Fitting a helical minibinder to an acidic surface of a replicative DNA helicase

A protein surface crowded with carboxylates is costly to cover, because each buried charge gives up water and needs a partner in return. The site considered here, on a replicative DNA helicase from Gammaproteobacteria, posed this problem with a mostly helical face where aspartates and glutamates lay among aromatic and aliphatic side chains.

Target sequence, possibly a single domain of the helicase: MINTKIYHSTYVLAEKLLDADSADDKKTFDMLYVQLTDLCIENEKANKDHPEQWETLADFTEDLDEALVIYQKALDKASAIQSKEHLSSIAFSMAELQSELGQTEAAIKSLQSAKITASKLDNKAFKVEINQRLTKLLAE

Starting minibinder, 80 residues: SSSIEFFLRQLLIFVRRPLIFAKDNGSSIEEELELIKRAIELLKKRADPDDEEVKEAIKIFKEQYDALEKEANDKKVFEQ

Predicted structure:
């Protein structure tokens, strides 16, 4: 069971990061990114870690190769707690970045993983999105 | 990629995540509809709405909105 405090802290920072980027305010964005990074490190050291915070950090990491490294860390933590929600969400995001980087085979594997873990979710829209993206990549 | 591509990725993720976890965390379809509207507003604030990539993103958000709104209406009919 996830700590509601981690979701709230992470969401507050994510919303502020999105607002800063929407205003094209790089200075505020970079400051908030450091705060999110520090939150992740502090919670990990305190044994209060969760994949949600690392997934969020990766979501806001602009360099694609760096973001993939952080997504892998989030994926490992999601696997450790057997969270199908985070496993499928992270794998889908990794596939999007891998596709942008031209790593089509890796993107297909990530989407296939997302499809398997998402099969147990009650989120029809997300399942459809995964299947549509996978079909598109396989046809290429 | 450009800073606008990064911003678009952030918006798509921001909209998608509550959908993935909403039913587990008590979020409502109405809250998700408002998040999609906010994503469109933020995109129009940040970028030129005549940009082809921006137009495509807005189209995707509107399609997600319509699908979710239809799901919400179907659920009300079923429950009534």
């Amino acid at each position: 069971m996830i700590n509601t405090k981690i979701y709230h802290s992470t969401y507050v920072l994510a919303e502020k990061l999105l607002d800063a980027d929407s205003a094209d305010d790089k200075k505020t964005f970079d400051m908030l990114y450091v705060q999110l990074t520090d939150l992740c490190i502090e919670n990990e050291k305190a044994n209060k870690d969760h994949p949600e915070q690392w997934e969020t950090l990766a979501d806001f990491t602009e360099d694609l190769d760096e973001a993939l490294v952080i997504y892998q860390k989030a994926l490992d933590k999601a696997s450790a707690i057997q969270s199908k929600e985070h496993l499928s969400s992270i794998a889908f995001s990794m596939a999007e970045l891998q596709s942008e980087l031209g790593q089509t085979e890796a993107a297909i594997k990530s989407l296939q993983s997302a499809k398997i873990t998402a099969s147990k979710l009650d989120n029809k829209a997300f399942k459809v999105e995964i299947n549509q993206r996978l079909t598109k990549l396989l046809a290429e | 990629s450009s800073s606008i591509e990064f911003f678009l990725r952030q918006l798509l993720i921001f909209v998608r995540r509550p959908l993935i976890f909403a039913k587990d965390n008590g979020s409502s379809i109405e809250e998700e509809l408002e998040l999609i509207k906010r994503a469109i507003e933020l995109l129009k604030k940040r970028a030129d709405p005549d940009d082809e990539e921006v137009k495509e993103a807005i189209k995707i958000f509107k399609e997600q909105y319509d699908a979710l709104e239809k799901e919400a209406n179907d659920k009300k009919v079923f429950e009534q």

All structures and binding effects described here were predicted, and none was measured. Each variant was made from the best binder so far, called the parent sequence, and its mutations were carried forward only if it improved on that parent.

The first variant was S2A/S3A/R17L. The binder's loop residues Ser2 and Ser3 only grazed target Glu62, whereas Arg17, in helix 1, formed salt bridges with target Glu52 and Asp59 and a hydrogen bond to Thr56. Relative to the parent sequence, these mutations greatly weakened the predicted association. No reliable bound arrangement emerged. Removing a cation from an acidic cluster was a plausible cause, although the three mutations were not separated.

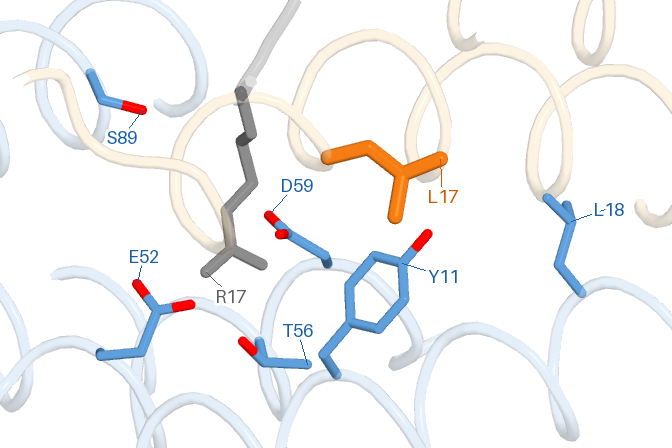
R17L overlaid on the parent's pose near target Glu52, Thr56 and Asp59, with the old side chain gray, the new one orange and target residues blue. Each close-up shows one of several predicted models, with close polar atoms joined by dashes; the text follows the consensus of the predictions, so the two can differ.

Q10A shortened a helix 1 glutamine that hydrogen-bonded to target Asp21 and lay against Phe60. Were the binder to take on this mutation, the predicted result would be a large loss of binding. The variant could not be placed on the target with confidence, suggesting that a methyl group could not replace glutamine's reach and polar tip.

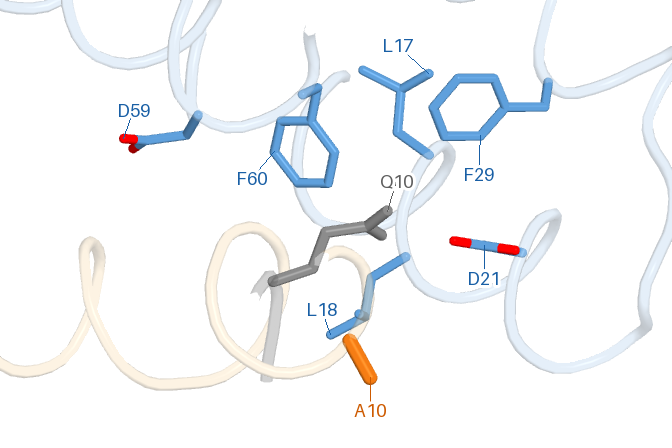
Q10A overlaid on the parent's pose near target Asp21, Phe29 and Phe60.

P18Q/F21L/R38K altered two binder helices. In helix 1, Pro18 had no persistent partner and Phe21 rested on target Glu85 and His86; in helix 2, Arg38 paired with target Glu15 and Asp19. The combination was predicted to strengthen binding and became the parent sequence. Gln18 now met target Tyr11, Leu21 added target Tyr7 to the earlier contacts, and Lys38 kept both salt bridges. The tyrosine contacts or the removal of a helical proline may have helped, but no single mutation could be credited.

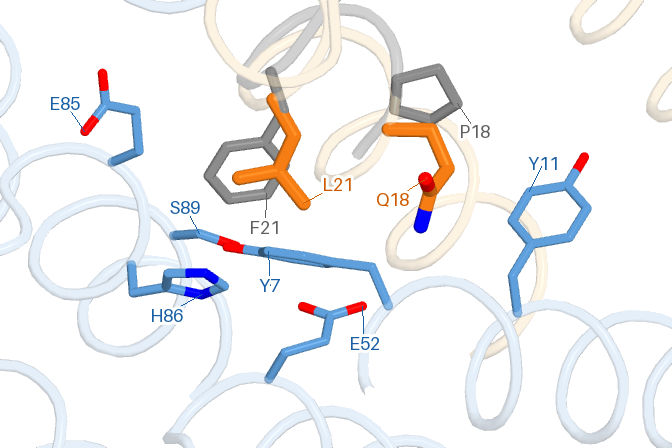
F21L and P18Q beside target Tyr7, Tyr11, Glu85 and His86.

F7L replaced a helix 1 ring that covered target Asp21 and Ser22. In a word, the prediction was worse. Leu7 reached only Ser22, and binder Ser2 and Arg46 lost a hydrogen bond and a salt bridge, respectively, to target Asp21. The broader ring probably supported this polar network.

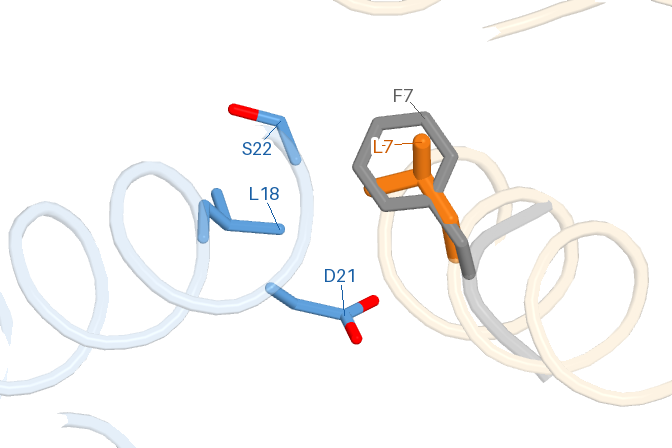
F7L beside target Leu18, Asp21 and Ser22.

S2R lengthened a loop residue that, in this parent, hydrogen-bonded to target Asp21. The resulting binder was predicted to be about as tight as the parent sequence and was not kept. Arg2 formed salt bridges with target Asp30 and Glu62 and touched Phe29, but also approached Lys26, whose like charge may have offset the gains.

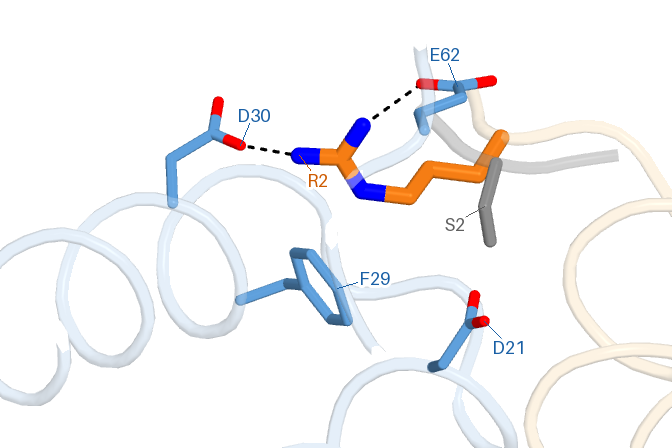
S2R among target Asp21, Phe29, Asp30 and Glu62.

R46S removed a helix 2 arginine that formed salt bridges with target Asp21 and Asp24, hydrogen-bonded to the Asp21 backbone and leaned on Ser22. With serine swapped in, modelled binding ended up much like the parent's. Ser46 kept only the Ser22 contact, but binder Ala47 gained a backbone-to-backbone hydrogen bond with that same residue, perhaps compensating for the lost interactions.

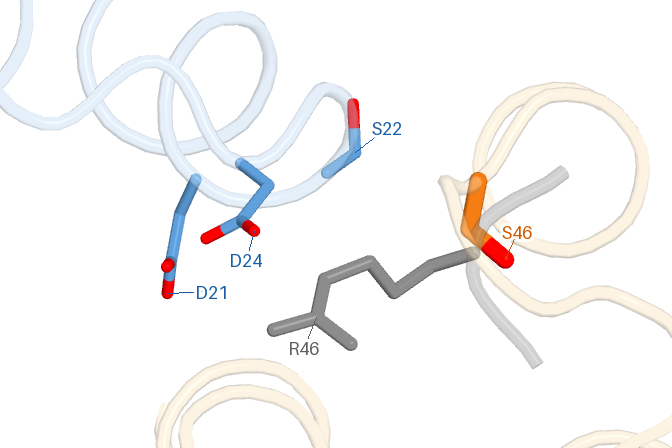
R46S beside target Asp21, Ser22 and Asp24.

R46N exchanged the same arginine, with its two aspartate partners, for a short amide. Relative to the parent sequence, it weakened the computed association. Asn46 also touched only target Ser22, but the backbone bond seen in the serine variant did not appear, so the loss of arginine may have gone uncompensated.

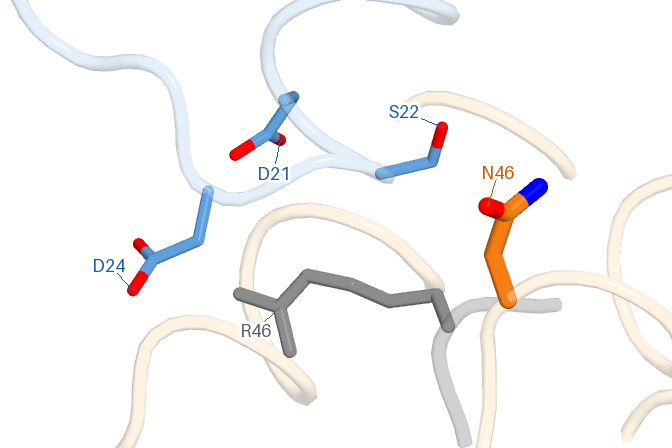
R46N beside target Asp21, Ser22 and Asp24.

D24N neutralized the binder's own Asp24, which sat in helix 1 near the like charge of target Glu85. Were the binder to adopt it, essentially no change in binding would be expected. Asn24 scarcely reached Glu85, suggesting that the original repulsion had cost little.

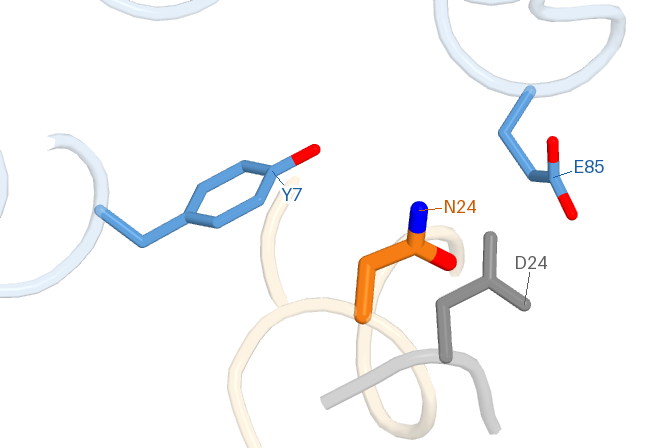
D24N near target Tyr7 and Glu85.

L11P replaced a helix 1 leucine that lay against target Leu18. The mutation was predicted to weaken binding severely, and no dependable complex was obtained. Proline lacks the backbone hydrogen that a helix needs, so it probably distorted the main binding helix as well as removing a nonpolar contact.

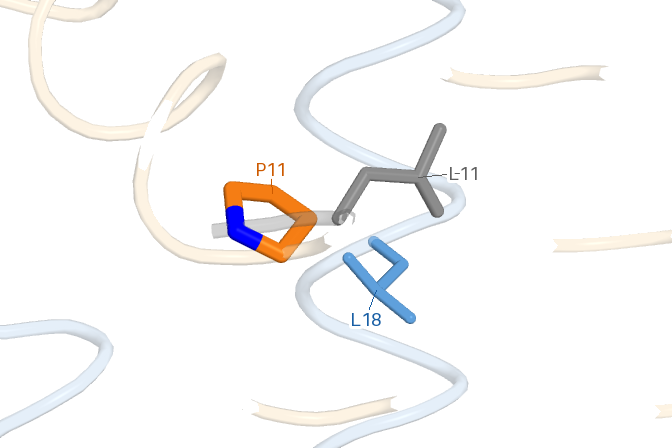
L11P near target Leu18.

L35D put a carboxylate in helix 2, where leucine had only brushed target Tyr11. The computed verdict was worse. Asp35 contacted Tyr11 and hydrogen-bonded to it, while binder Ser2 lost its bond to target Asp21. The new bond may not have repaid the cost of bringing another negative charge toward an acidic surface.

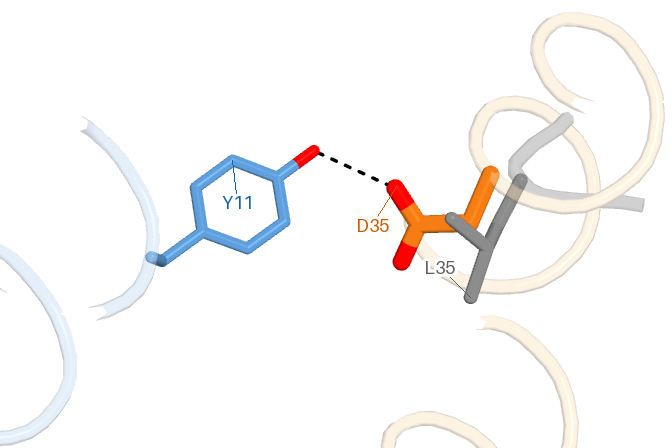
L35D beside target Tyr11.

K45Q changed a helix 2 lysine that rested on target Ser22 and Ala23. The resulting binder was predicted to be tighter and became the parent sequence. Gln45 hydrogen-bonded to both the backbone and side chain of Ser22, and the backbone of binder Leu42 gained a bond to that serine too. An amide can both donate and accept hydrogen bonds, which likely suited this small polar residue.

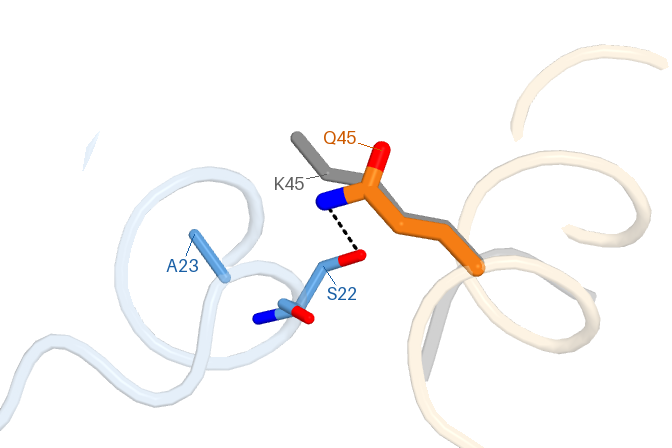
K45Q beside target Ser22 and Ala23.

R46F placed a ring where the binder's arginine still engaged target Asp21, Ser22 and Asp24. With phenylalanine swapped in, the binder ended up far weaker in the prediction. Phe46 touched only Ser22, and binder Leu42 lost both its packing and its hydrogen bond there. Since serine had been tolerated in the previous parent, lost charge seemed an incomplete explanation; the rigid ring may also have disturbed the fit around Ser22.

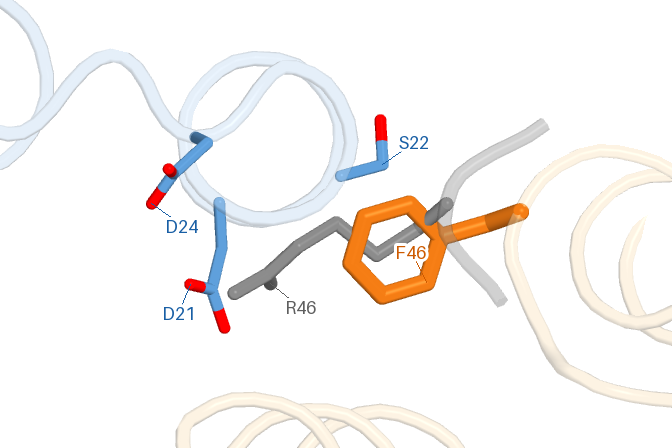
R46F beside target Asp21, Ser22 and Asp24.

R17W changed only the binder's Arg17, then paired with target Glu52, Glu55 and Asp59 and hydrogen-bonded to Thr56. Relative to the parent sequence, it sharply weakened the modelled association. Trp17 hydrogen-bonded to Glu52 and spread across target Glu55, Glu85, His86 and Ser89. Broad contact apparently could not substitute for a positive charge among these carboxylates, consistent with the earlier variant containing R17L.

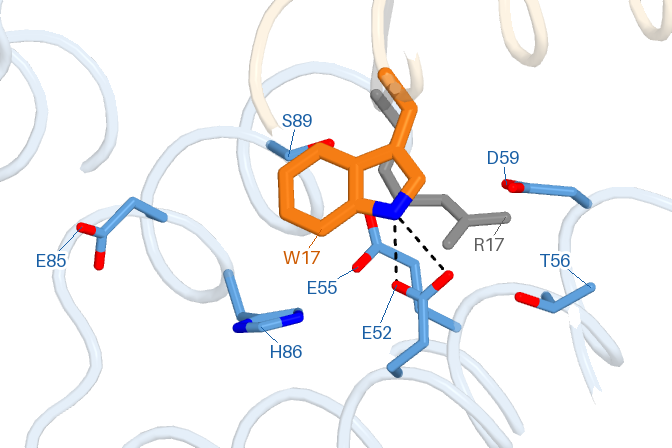
R17W among target Glu52, Glu55, Thr56, Asp59, Glu85 and His86.

R16F replaced a helix 1 arginine that lay on target Phe92 and Phe126 while pairing with Glu96 and Glu129. Were the binder to carry it, a loss of binding would be expected. Phe16 touched Phe126 and Glu129 but lacked the salt bridges and the Phe92 contact. Arginine probably suited this mixed patch because it could serve both rings and acids.

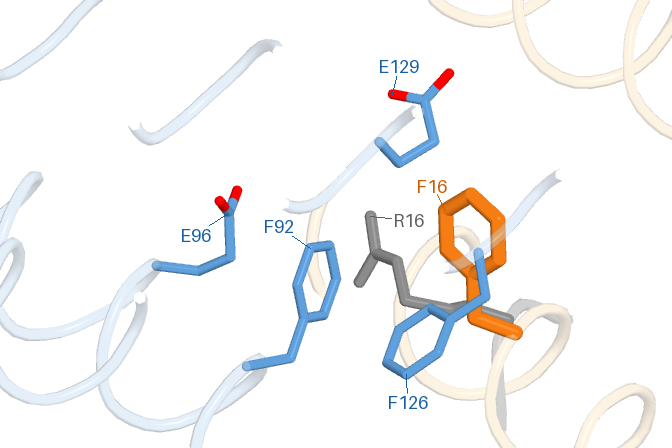
R16F among target Phe92, Glu96, Phe126 and Glu129.

R16W/D24I/K38E changed that same arginine, along with binder Asp24, beside target Glu85, and binder Lys38, which bridged target Glu15 and Asp19. The combination was predicted to weaken binding greatly, and its position on the target was left uncertain. Losing two cations and setting a glutamate opposite acids offered a likely explanation, though the individual contributions remained unknown.

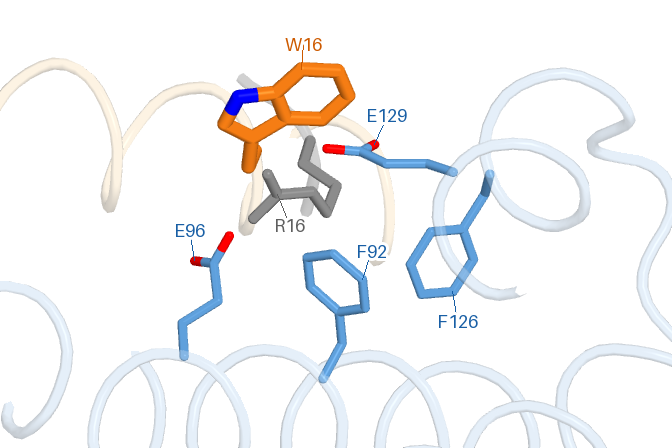
R16W overlaid on the parent's pose near target Phe92, Glu96, Phe126 and Glu129.

I13A trimmed a helix 1 isoleucine that pressed on target Asp59. In a word, the prediction was better, and the variant became the parent sequence. Ala13 only skimmed target Asp59 and Ser93, while binder Arg9 gained hydrogen bonds to the backbone of target Thr61 and Glu62, and binder Arg17 gained packing against target Glu52. Removing nonpolar bulk beside a carboxylate may have let these neighbors settle more closely.

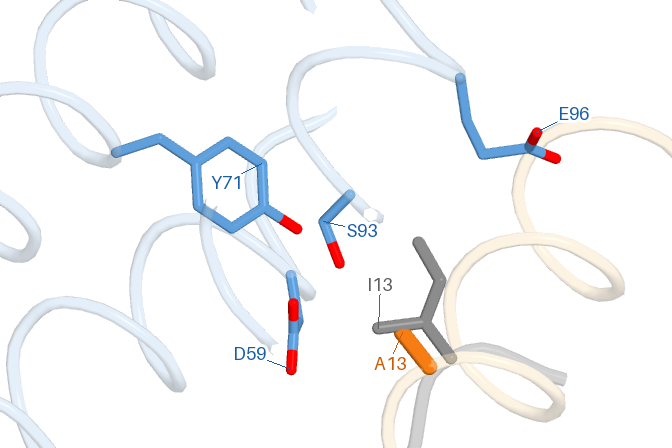
I13A near target Asp59, Tyr71, Ser93 and Glu96.

R9L replaced the helix 1 arginine that made those backbone bonds and also touched target Leu97. The resulting binder was predicted to be looser than the parent sequence. Leu9 lay against target Leu97 and Glu100, but its side chain could not hydrogen-bond to the target's loop, which probably accounted for the loss.

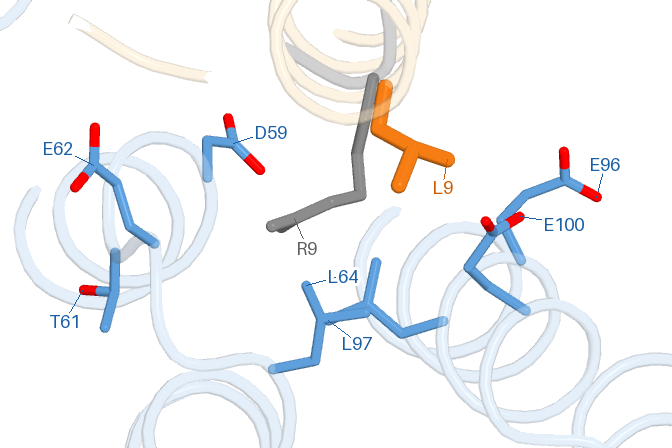
R9L near target Thr61, Glu62, Leu97 and Glu100.

S2R recurred in the newer parent, where binder Ser2 only lightly met target Asp21, Asp24 and Glu62. With arginine swapped in, predicted binding again ended up about the same, and serine stayed. Arg2 once more paired with target Asp30 and Glu62 while approaching Lys26. That repulsion, or the cost of ordering a flexible chain end, may have cancelled the benefit.

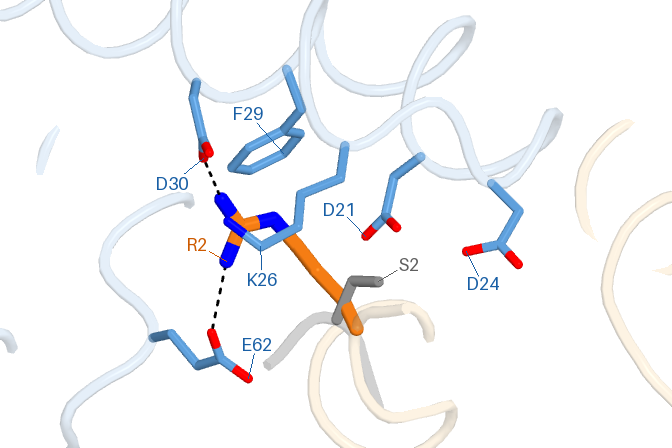
S2R among target Asp21, Lys26, Phe29, Asp30 and Glu62.

The best design overall carried I13A/P18Q/F21L/R38K/K45Q. It was predicted to bind far better than the starting minibinder, with a confidently modelled interface.

Final sequence: SSSIEFFLRQLLAFVRRQLILAKDNGSSIEEELELIKKAIELLKQRADPDDEEVKEAIKIFKEQYDALEKEANDKKVFEQ

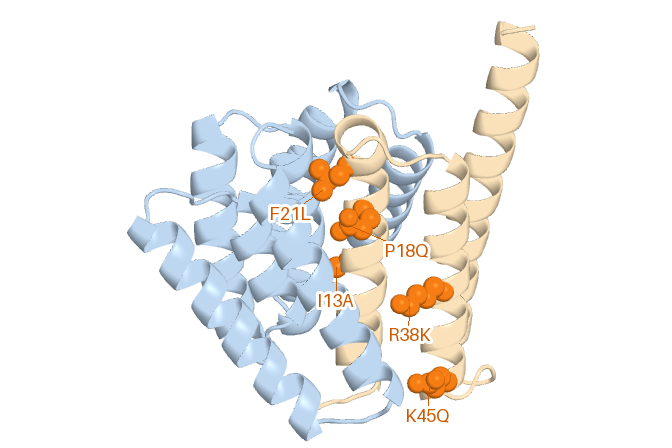
The final complex, with the target pale blue, the binder pale orange and side chains that differ from the start as orange spheres.

Taken together, the predictions favored a binder whose first helix met the target with long polar side chains: Arg17 in the cluster of target Glu52, Glu55 and Asp59, Arg16 across target Phe92, Phe126 and Glu129, Gln10 at target Asp21, and Arg9 at the backbone of target Thr61 and Glu62. Among these, binder position 13 did better small, and position 7 did better aromatic. Binder Phe6, Leu11, Phe14 and Ile20 supplied further packing, although their side-chain preferences were largely untested, and Gln18, Leu21 and Lys38 were supported only as a group.

On helix 2, the predictions favored glutamine at position 45 facing target Ser22, and arginine or serine at 46 over asparagine or phenylalanine. They argued against proline at position 11, an acid at 35 and probably at 38, and hydrophobic replacements for the helix 1 arginines at the interface. Extra salt bridges from position 2 brought no predicted gain, so a positive charge appeared to help only where its surroundings suited it.